Mutating a nanobody against ribosomal protein S17

The target is the bacterial 30S ribosomal protein S17: MAAEIIVEKGIVLKAQEGRVVVGVKRMVRGSFGRITVRTTKLYADDSRRISSVGDTVVVRFTHPISSSKRWRLVEVVTKVGTAVGGAQNA

The starting binder is a nanobody, numbered sequentially along its chain: QVQLQESGGGLVQAGGSLRLSCAGSGRTLSDMNMAWFRQAPGKEREFVSSIDWDDGSTVYRDSVKGRFTIARDNAANAVYLQMNSLKPEDTAVYYCAAFDEDYFSWYWGQGTQVTVSS

Co-folded model of the target and the binder:
């Protein structure tokens, strides 16, 4: 039986000491049926230190060897560094 | 939508200090992760410092630790970057950024130039 592979894609919110907090977009329905956005935080290992705040990354759930290391950063999809201002004017 | 306006940049001699300000309008900054980035000519934009909205923890790029301090003032709807012991290598356009959880995206200011002469 193959091991389950669970991945999430999100944005690095905090990166320090080989650890990252990755924000993942979630859509939730409220009491009045209104859809709101929430950010779920995943705590991941980035011992290779390949990411920085603002990067879009993929993290993989690993078998818990320790309760503090259930996610591991496996890929930087998009680095922060896009053109300033123009694309952000919504 | 949030609008961010940086100020406080300028020309300073090495060893000097500057304080950058980032004022928010259109929305409060109190529930947003705030960060400073910088970009020197011909280089990629790089992370400088951040402050978490939830627990107030701060992060600094290694090359600025001990010299730069990020601070949030929710009453003023602003974030600051105190830059001490400036070096020519700190010369760059500094950008304030806010992560908007409602749109799951970063918003950027226009930048303020910091030039450190030797």
């Amino acid at each position: 039986m193959a091991a389950e592979i669970i991945v999430e894609k999100g944005i690095v919110l905090k990166a320090q000491e080989g650890r990252v907090v990755v924000g993942v977009k979630r859509m939730v329905r409220g009491s009045f049926g209104r859809i709101t956005v929430r950010t779920t935080k995943l705590y991941a290992d980035d011992s290779r230190r390949i990411s920085s705040v603002g990067d879009t990354v993929v993290v993989r759930f690993t078998h818990p060897i320790s309760s503090s290391k259930r996610w591991r950063l496996v890929e930087v999809v998009t680095k922060v560094g896009t053109a300033v201002g123009g694309a952000q004017n919504a | 939508q949030v609008q961010l306006q940086e100020s406080g940049g300028g020309l300073v001699q090495a060893g000097g200090s500057l304080r950058l300000s980032c004022a928010g309008s259109g929305r409060t900054l109190s529930d947003m992760n705030m960060a400073w980035f910088r970009q020197a000519p011909g280089k990629e934009r790089e992370f400088v410092s951040s402050i978490d909205w939830d627990d107030g923890s701060t992060v600094y790029r290694d090359s600025v630790k001990g010299r730069f301090t990020i601070a949030r003032d929710n009453a003023a709807n602003a974030v600051y970057l105190q830059m001490n012991s400036l070096k020519p290598e700190d010369t760059a356009v500094y950008y304030c950024a806010a992560f908007d959880e409602d749109y799951f995206s970063w918003y950027w200011g226009q930048g303020t130039q910091v030039t450190v002469s030797s």

All structures and effects on binding are computed, and none comes from experiment.

1. For F99A, predicted binding suffers greatly. In the starting design, Phe99 of the binder's CDR3 rests against Leu13 on a target strand. With alanine there, no reliable binding arrangement is found. A methyl group probably cannot fill the space that the ring occupies beside the leucine. The starting design remains the running best.

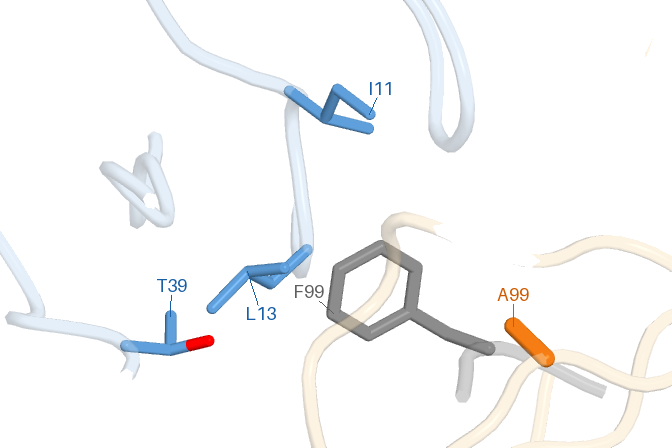
F99A near target Ile11, Leu13 and Thr39, with the old side chain in gray, the new one in orange and target residues in blue. In every panel, a dashed line is a polar contact in that particular model; the discussion ignores those that don't recur across predictions.

2. With D52E, the binder is predicted to hold the target far less firmly. Asp52 in CDR2 forms a salt bridge with target Lys41, whereas the glutamate variant has no dependable placement. The charge is unchanged, so the extra methylene presumably puts the carboxylate in an unsuitable position. Asp52 stays.

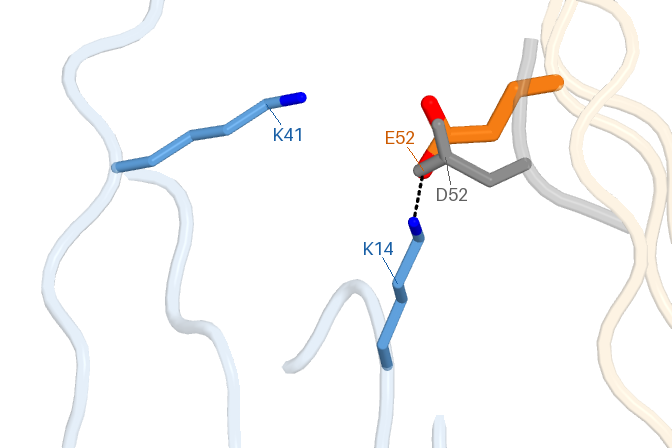
D52E with target Lys14 and Lys41.

3. The binder is modified by W106M, and its predicted affinity falls sharply. Trp106 in CDR3 lies against target Val53 and Gly54; with methionine, the complex cannot be modelled with confidence. Glycine leaves the backbone exposed to a flat ring, and a narrow, flexible side chain may cover that surface poorly. Trp106 is kept.

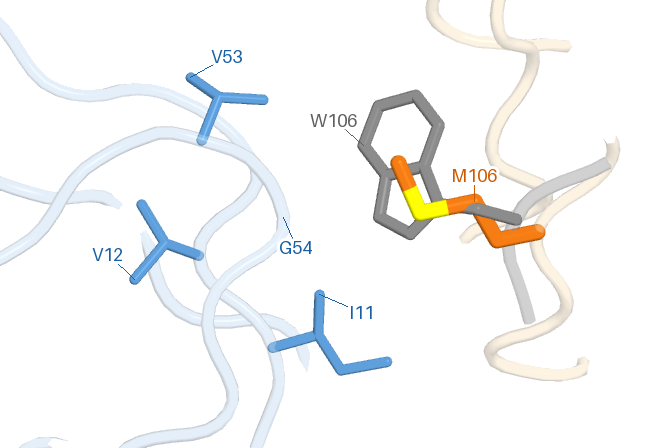
W106M, laid onto the earlier design's pose, with target Ile11, Val12, Val53 and Gly54.

4. The prediction for F104N is severely impaired binding. Phe104 in CDR3 spreads over target Ile11, Gly23, Val24, Lys25 and Thr39, all on strands. The asparagine variant finds no settled position, which suggests that a small polar amide cannot replace a broad hydrophobic ring here. The running best is unchanged.

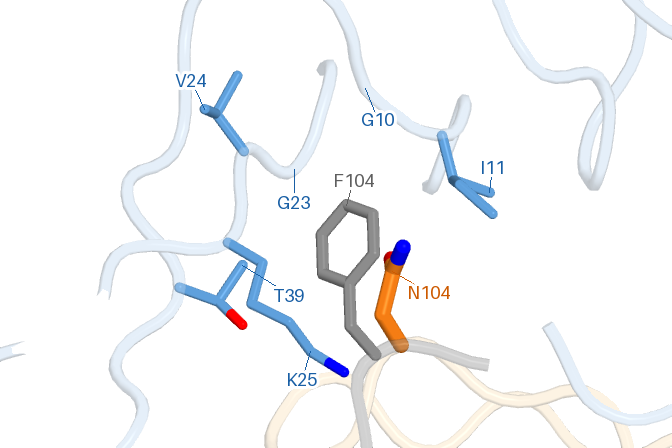
F104N with target Ile11, Gly23, Val24, Lys25 and Thr39.

5. As for S50V and F104E together, predicted binding is much weaker. Ser50 in CDR2 has no lasting contact with the target, while Phe104 covers the patch around target Val24. The double mutant yields no trustworthy complex. Putting a carboxylate in place of the ring is the likelier cause, given trial 4, but Val50 is not tested separately. Neither mutation is kept.

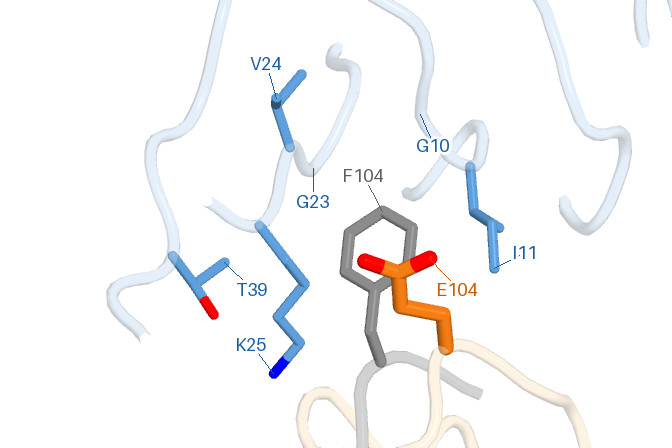
F104E with target Ile11, Gly23, Val24, Lys25 and Thr39.

6. With N33R, the predicted hold on the target loosens greatly. Asn33 in CDR1 only grazes target Leu13, yet arginine leaves the binder without a reliable placement. A long, positive side chain may be unwelcome beside this leucine and the nearby target Lys14 and Lys41. The mutation is dropped.

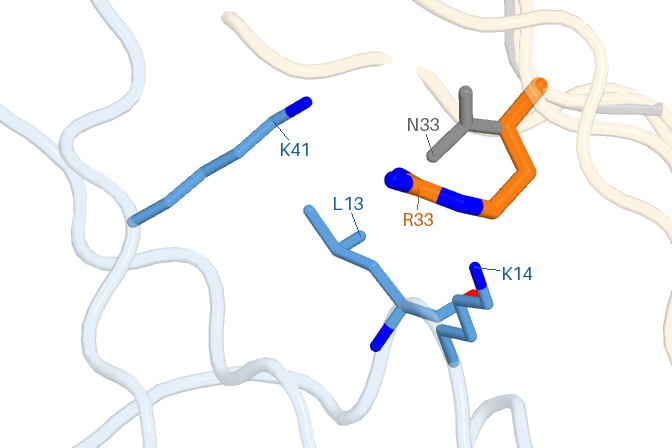
N33R, laid onto the earlier design's pose, with target Leu13, Lys14 and Lys41.

7. D102G alters the binder's CDR3, and predicted affinity holds about steady. Aspartate and glycine both merely brush target Val37, so this side chain appears to contribute little. The starting design remains the running best.

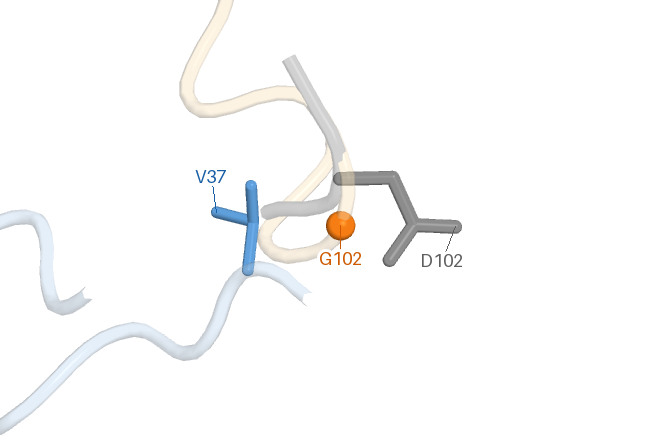
D102G with target Val37.

8. Modelling E101R and Y103R together gives improved binding. Both lie in CDR3. Glu101 rests against target Thr39; Arg101 keeps that contact and adds a backbone hydrogen bond to it. Neither tyrosine nor arginine at 103 touches the target consistently. The new bond is a plausible source of the gain, although the two mutations cannot be credited separately. The double mutant becomes the running best.

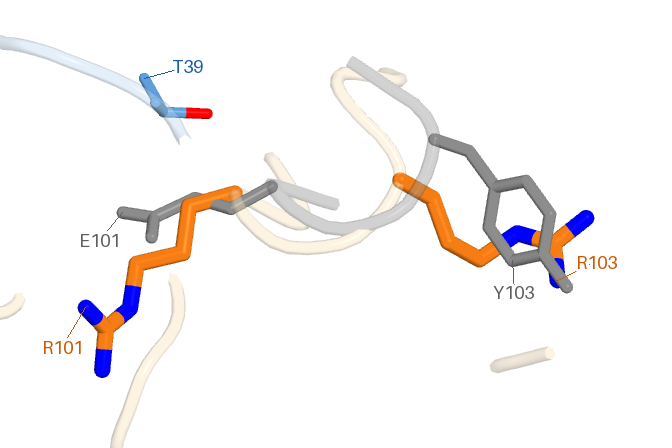
E101R and Y103R with target Thr39.

9. For N33F, predicted binding improves. Where Asn33 scarcely reaches target Leu13, phenylalanine settles against both Leu13 and Val53, a good match of nonpolar surfaces. Elsewhere, binder Ser57 loses its hydrogen bond to target Lys14, binder Val59 leaves target Gln16, and binder Trp106 leaves target Val53. The new hydrophobic contact apparently outweighs these losses. Phe33 joins Arg101 and Arg103 in the running best.

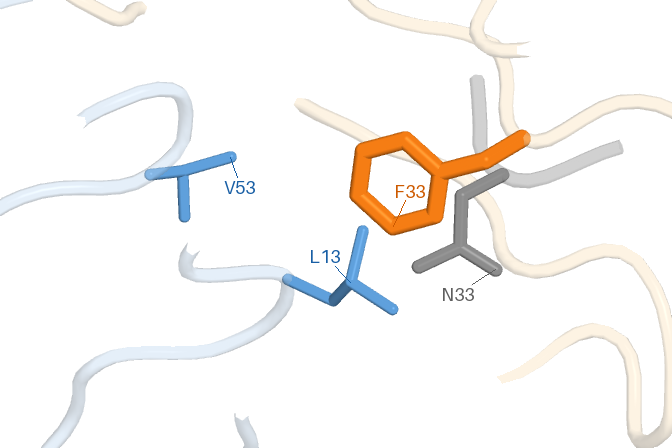
N33F with target Leu13 and Val53.

10. With F33R, the binder is expected to grip the target far more weakly. The ring against target Leu13 and Val53 is removed, and no dependable complex emerges. Arginine has the same effect in trial 6, so a bulky positive group seems unsuited to this nonpolar spot in either background. Phe33 stays.

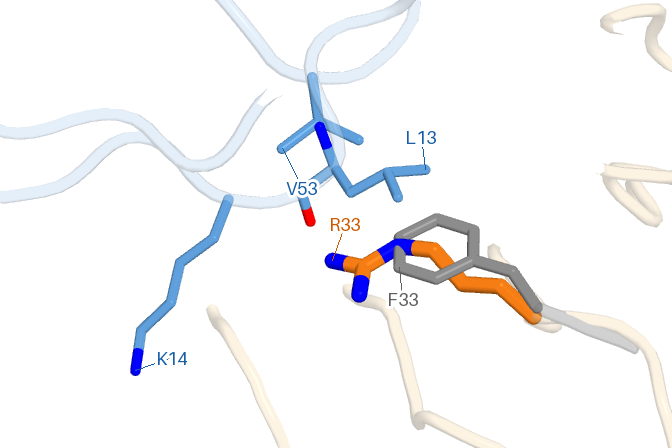
F33R, laid onto the earlier design's pose, with target Leu13, Lys14 and Val53.

11. The binder receives F33Y and F104Y, and its predicted affinity falls. Tyr33 stays against target Leu13 and hydrogen-bonds to its backbone, but loses target Val53. Tyr104 retains the phenylalanine's contacts and adds hydrogen bonds to the backbone of target Ile11 and Gly23. Binder Ser57 also regains its bond to target Lys14, and binder Phe99 meets target Thr39. These gains do not explain the decline; the lost valine contact or the cost of stripping water from two hydroxyls might. Neither tyrosine is kept.

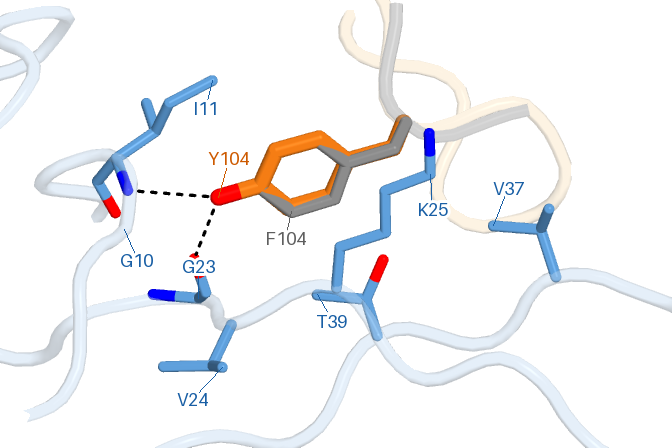
F104Y with target Ile11, Gly23, Val24, Lys25 and Thr39.

12. The computed result for F33L and F99Y is greatly impaired binding. In the running best, Phe33 covers target Leu13 and Val53, while Phe99 now only skims target Ile11, Leu13 and Thr39. The variant binds in a different orientation, with both Leu33 and Tyr99 against Ile11. The smaller leucine, the added hydroxyl or both may disfavor the earlier fit. Both phenylalanines stay.

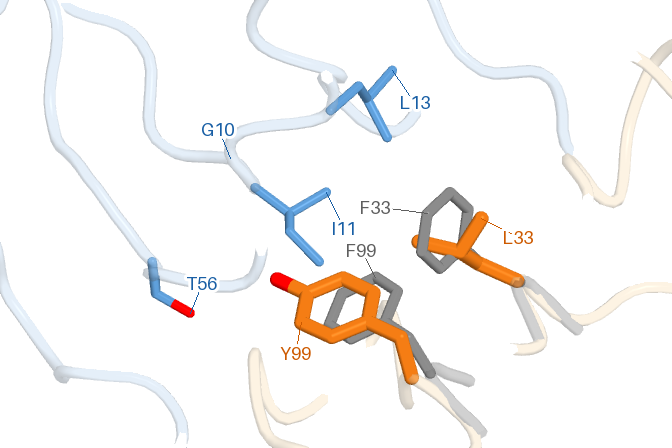
F99Y and F33L, with the old binder laid onto the new pose, near target Ile11 and Leu13.

13. In the case of R101N, predicted binding suffers badly. Arg101 makes a backbone hydrogen bond to target Thr39, whereas asparagine has only glancing contact with Thr39 and Val37. The binder shifts, and its Phe104 also loses Thr39. Although the bond involves backbone, the long side chain may help hold the loop where it can form. Arg101 is retained.

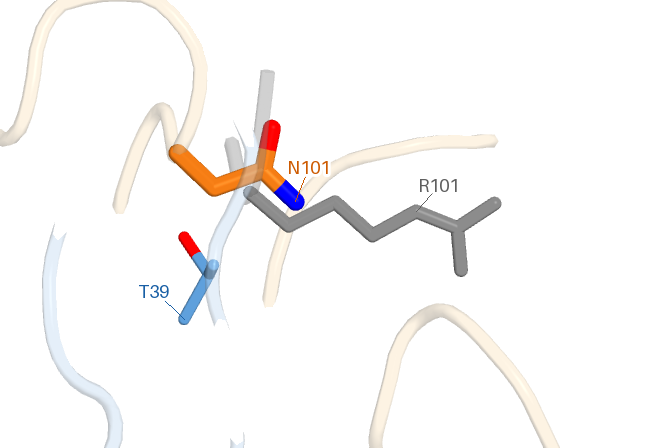
R101N with target Thr39.

14. With F33D and R101E, the modelled hold on the target is far weaker. The mutations replace the ring against target Leu13 and Val53 and the arginine bonded to target Thr39, and no reliable complex results. The starting design accommodates Glu101, so a carboxylate at the nonpolar site of residue 33 is the stronger suspect, though both may contribute. The running best stands.

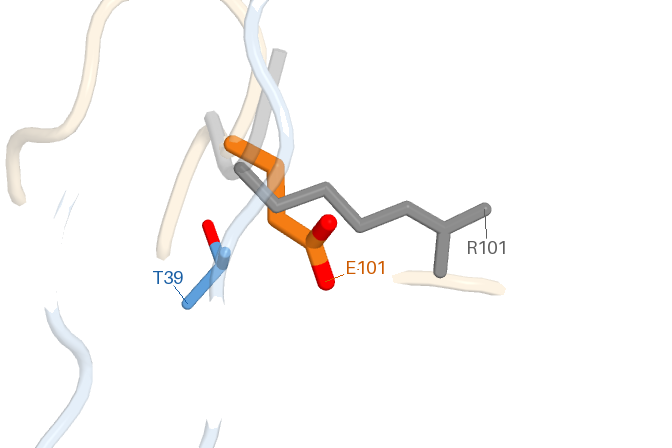
R101E with target Thr39.

15. F104L and Y107K are introduced into CDR3, and predicted affinity drops steeply. Of the patch covered by Phe104, leucine retains only target Lys25; residue 107 makes no consistent contact in either form. The binder shifts, and its Arg101 trades the backbone hydrogen bond to target Thr39 for simple contact. Binder Trp53 also meets Thr39, and binder Asp102 gains a backbone hydrogen bond to Lys25. Hydrophobicity without a broad ring seems insufficient at 104, although Lys107 may share the blame. Both mutations are discarded.

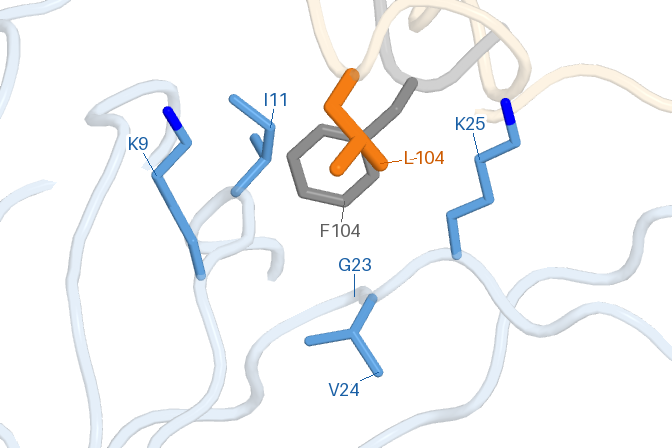
F104L, with the old binder laid onto the new pose, near target Ile11, Gly23, Val24 and Lys25.

16. The prediction for F104W is improved binding. Tryptophan keeps target Gly23, Val24 and Lys25 but gives up Ile11 and Thr39 as the binder shifts. Binder Trp53 comes against Thr39, and binder Arg101 exchanges its backbone hydrogen bond to Thr39 for another hydrogen bond to that residue. Binder Trp106 moves from target Ile11 to Val80. The larger ring may suit the flat surface at Gly23, or the benefit may come from the rearrangement. Trp104 enters the running best.

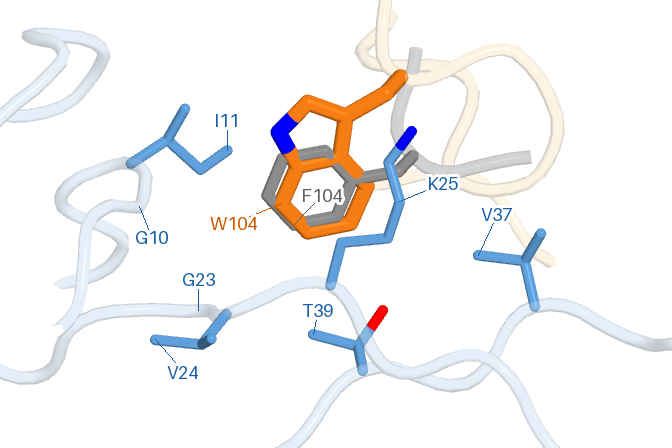
F104W with target Ile11, Gly23, Val24, Lys25 and Thr39.

17. As for D52S and D54S, predicted binding weakens. In the running best, both CDR2 aspartates form salt bridges with target Lys41, which the serines hardly reach. Short, neutral side chains probably cannot replace this charge pairing, though the share of each aspartate is unresolved. Both aspartates stay.

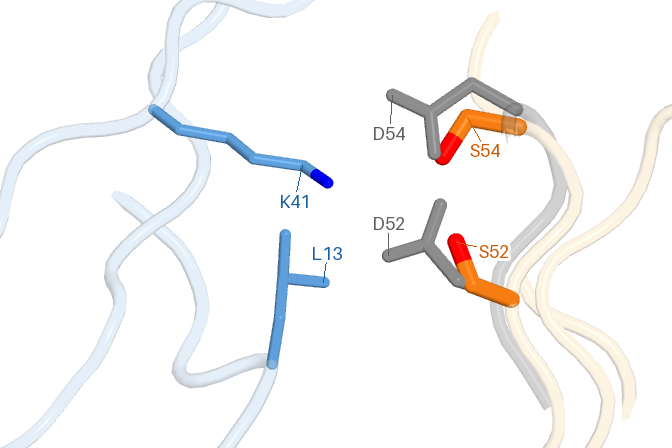
D52S and D54S with target Leu13 and Lys41.

18. With W106E, the binder is predicted to hold the target much less firmly. Trp106 now lies against target Gly54 and Val80 and makes a backbone hydrogen bond to target Asn89. The glutamate variant cannot be placed reliably. Together with trial 3, this suggests that the site needs a large ring, which neither a flexible nonpolar chain nor a charged one supplies. Trp106 stays.

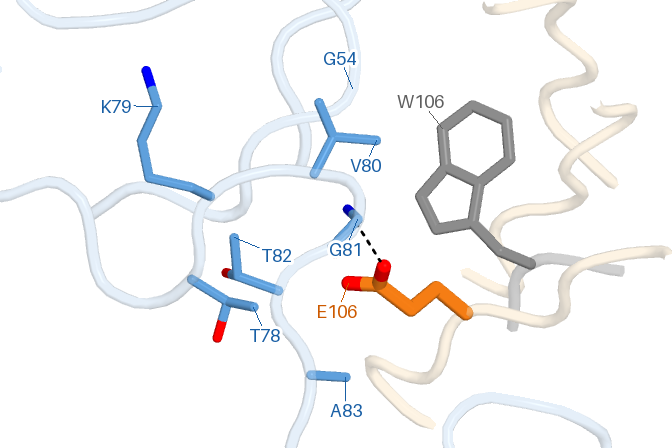
W106E with target Gly54, Lys79, Val80 and Gly81.

The overall best design comes from trial 16. It carries N33F, E101R, Y103R and F104W, has a confidently modelled interface, and is predicted to bind far better than the starting design.

Its sequence is: QVQLQESGGGLVQAGGSLRLSCAGSGRTLSDMFMAWFRQAPGKEREFVSSIDWDDGSTVYRDSVKGRFTIARDNAANAVYLQMNSLKPEDTAVYYCAAFDRDRWSWYWGQGTQVTVSS

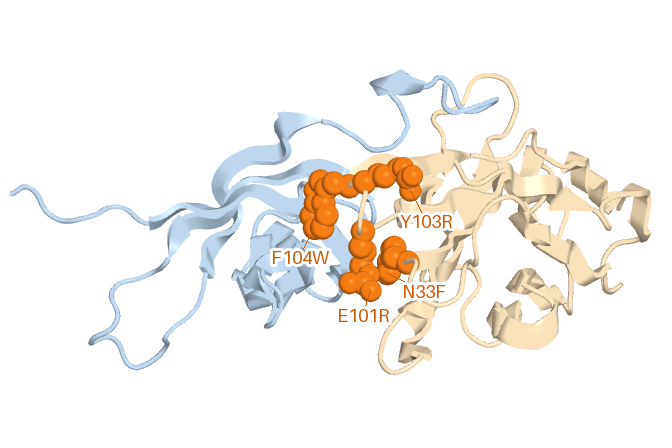
The final complex, with the target in pale blue, the binder in pale orange and the side chains that differ from the start as orange spheres.

Against this target, the predictions favor broad aromatic side chains on the nonpolar surfaces. The binder does best with phenylalanine at 33 against target Leu13 and Val53, phenylalanine at 99 beside target Ile11, tryptophan at 104 over target Gly23, Val24 and Lys25, and tryptophan at 106 against target Gly54 and Val80. Binder Trp53 and the framework residues Phe37, Phe47 and Trp108 extend this coverage, although their importance is untested.

The favored polar contacts are binder Asp52 and Asp54 paired with target Lys41, and binder Arg101 hydrogen-bonded to target Thr39. Binder position 102 tolerates glycine, and Arg103 has no demonstrated role of its own.

The predictions argue against shrinking the aromatic residues, placing charges at 33, 104 or 106, lengthening Asp52, removing both CDR2 carboxylates, or shortening Arg101 to asparagine. Extra hydrogen bonds are no guarantee of improvement: tyrosines at 33 and 104 together add several and still lower the predicted affinity.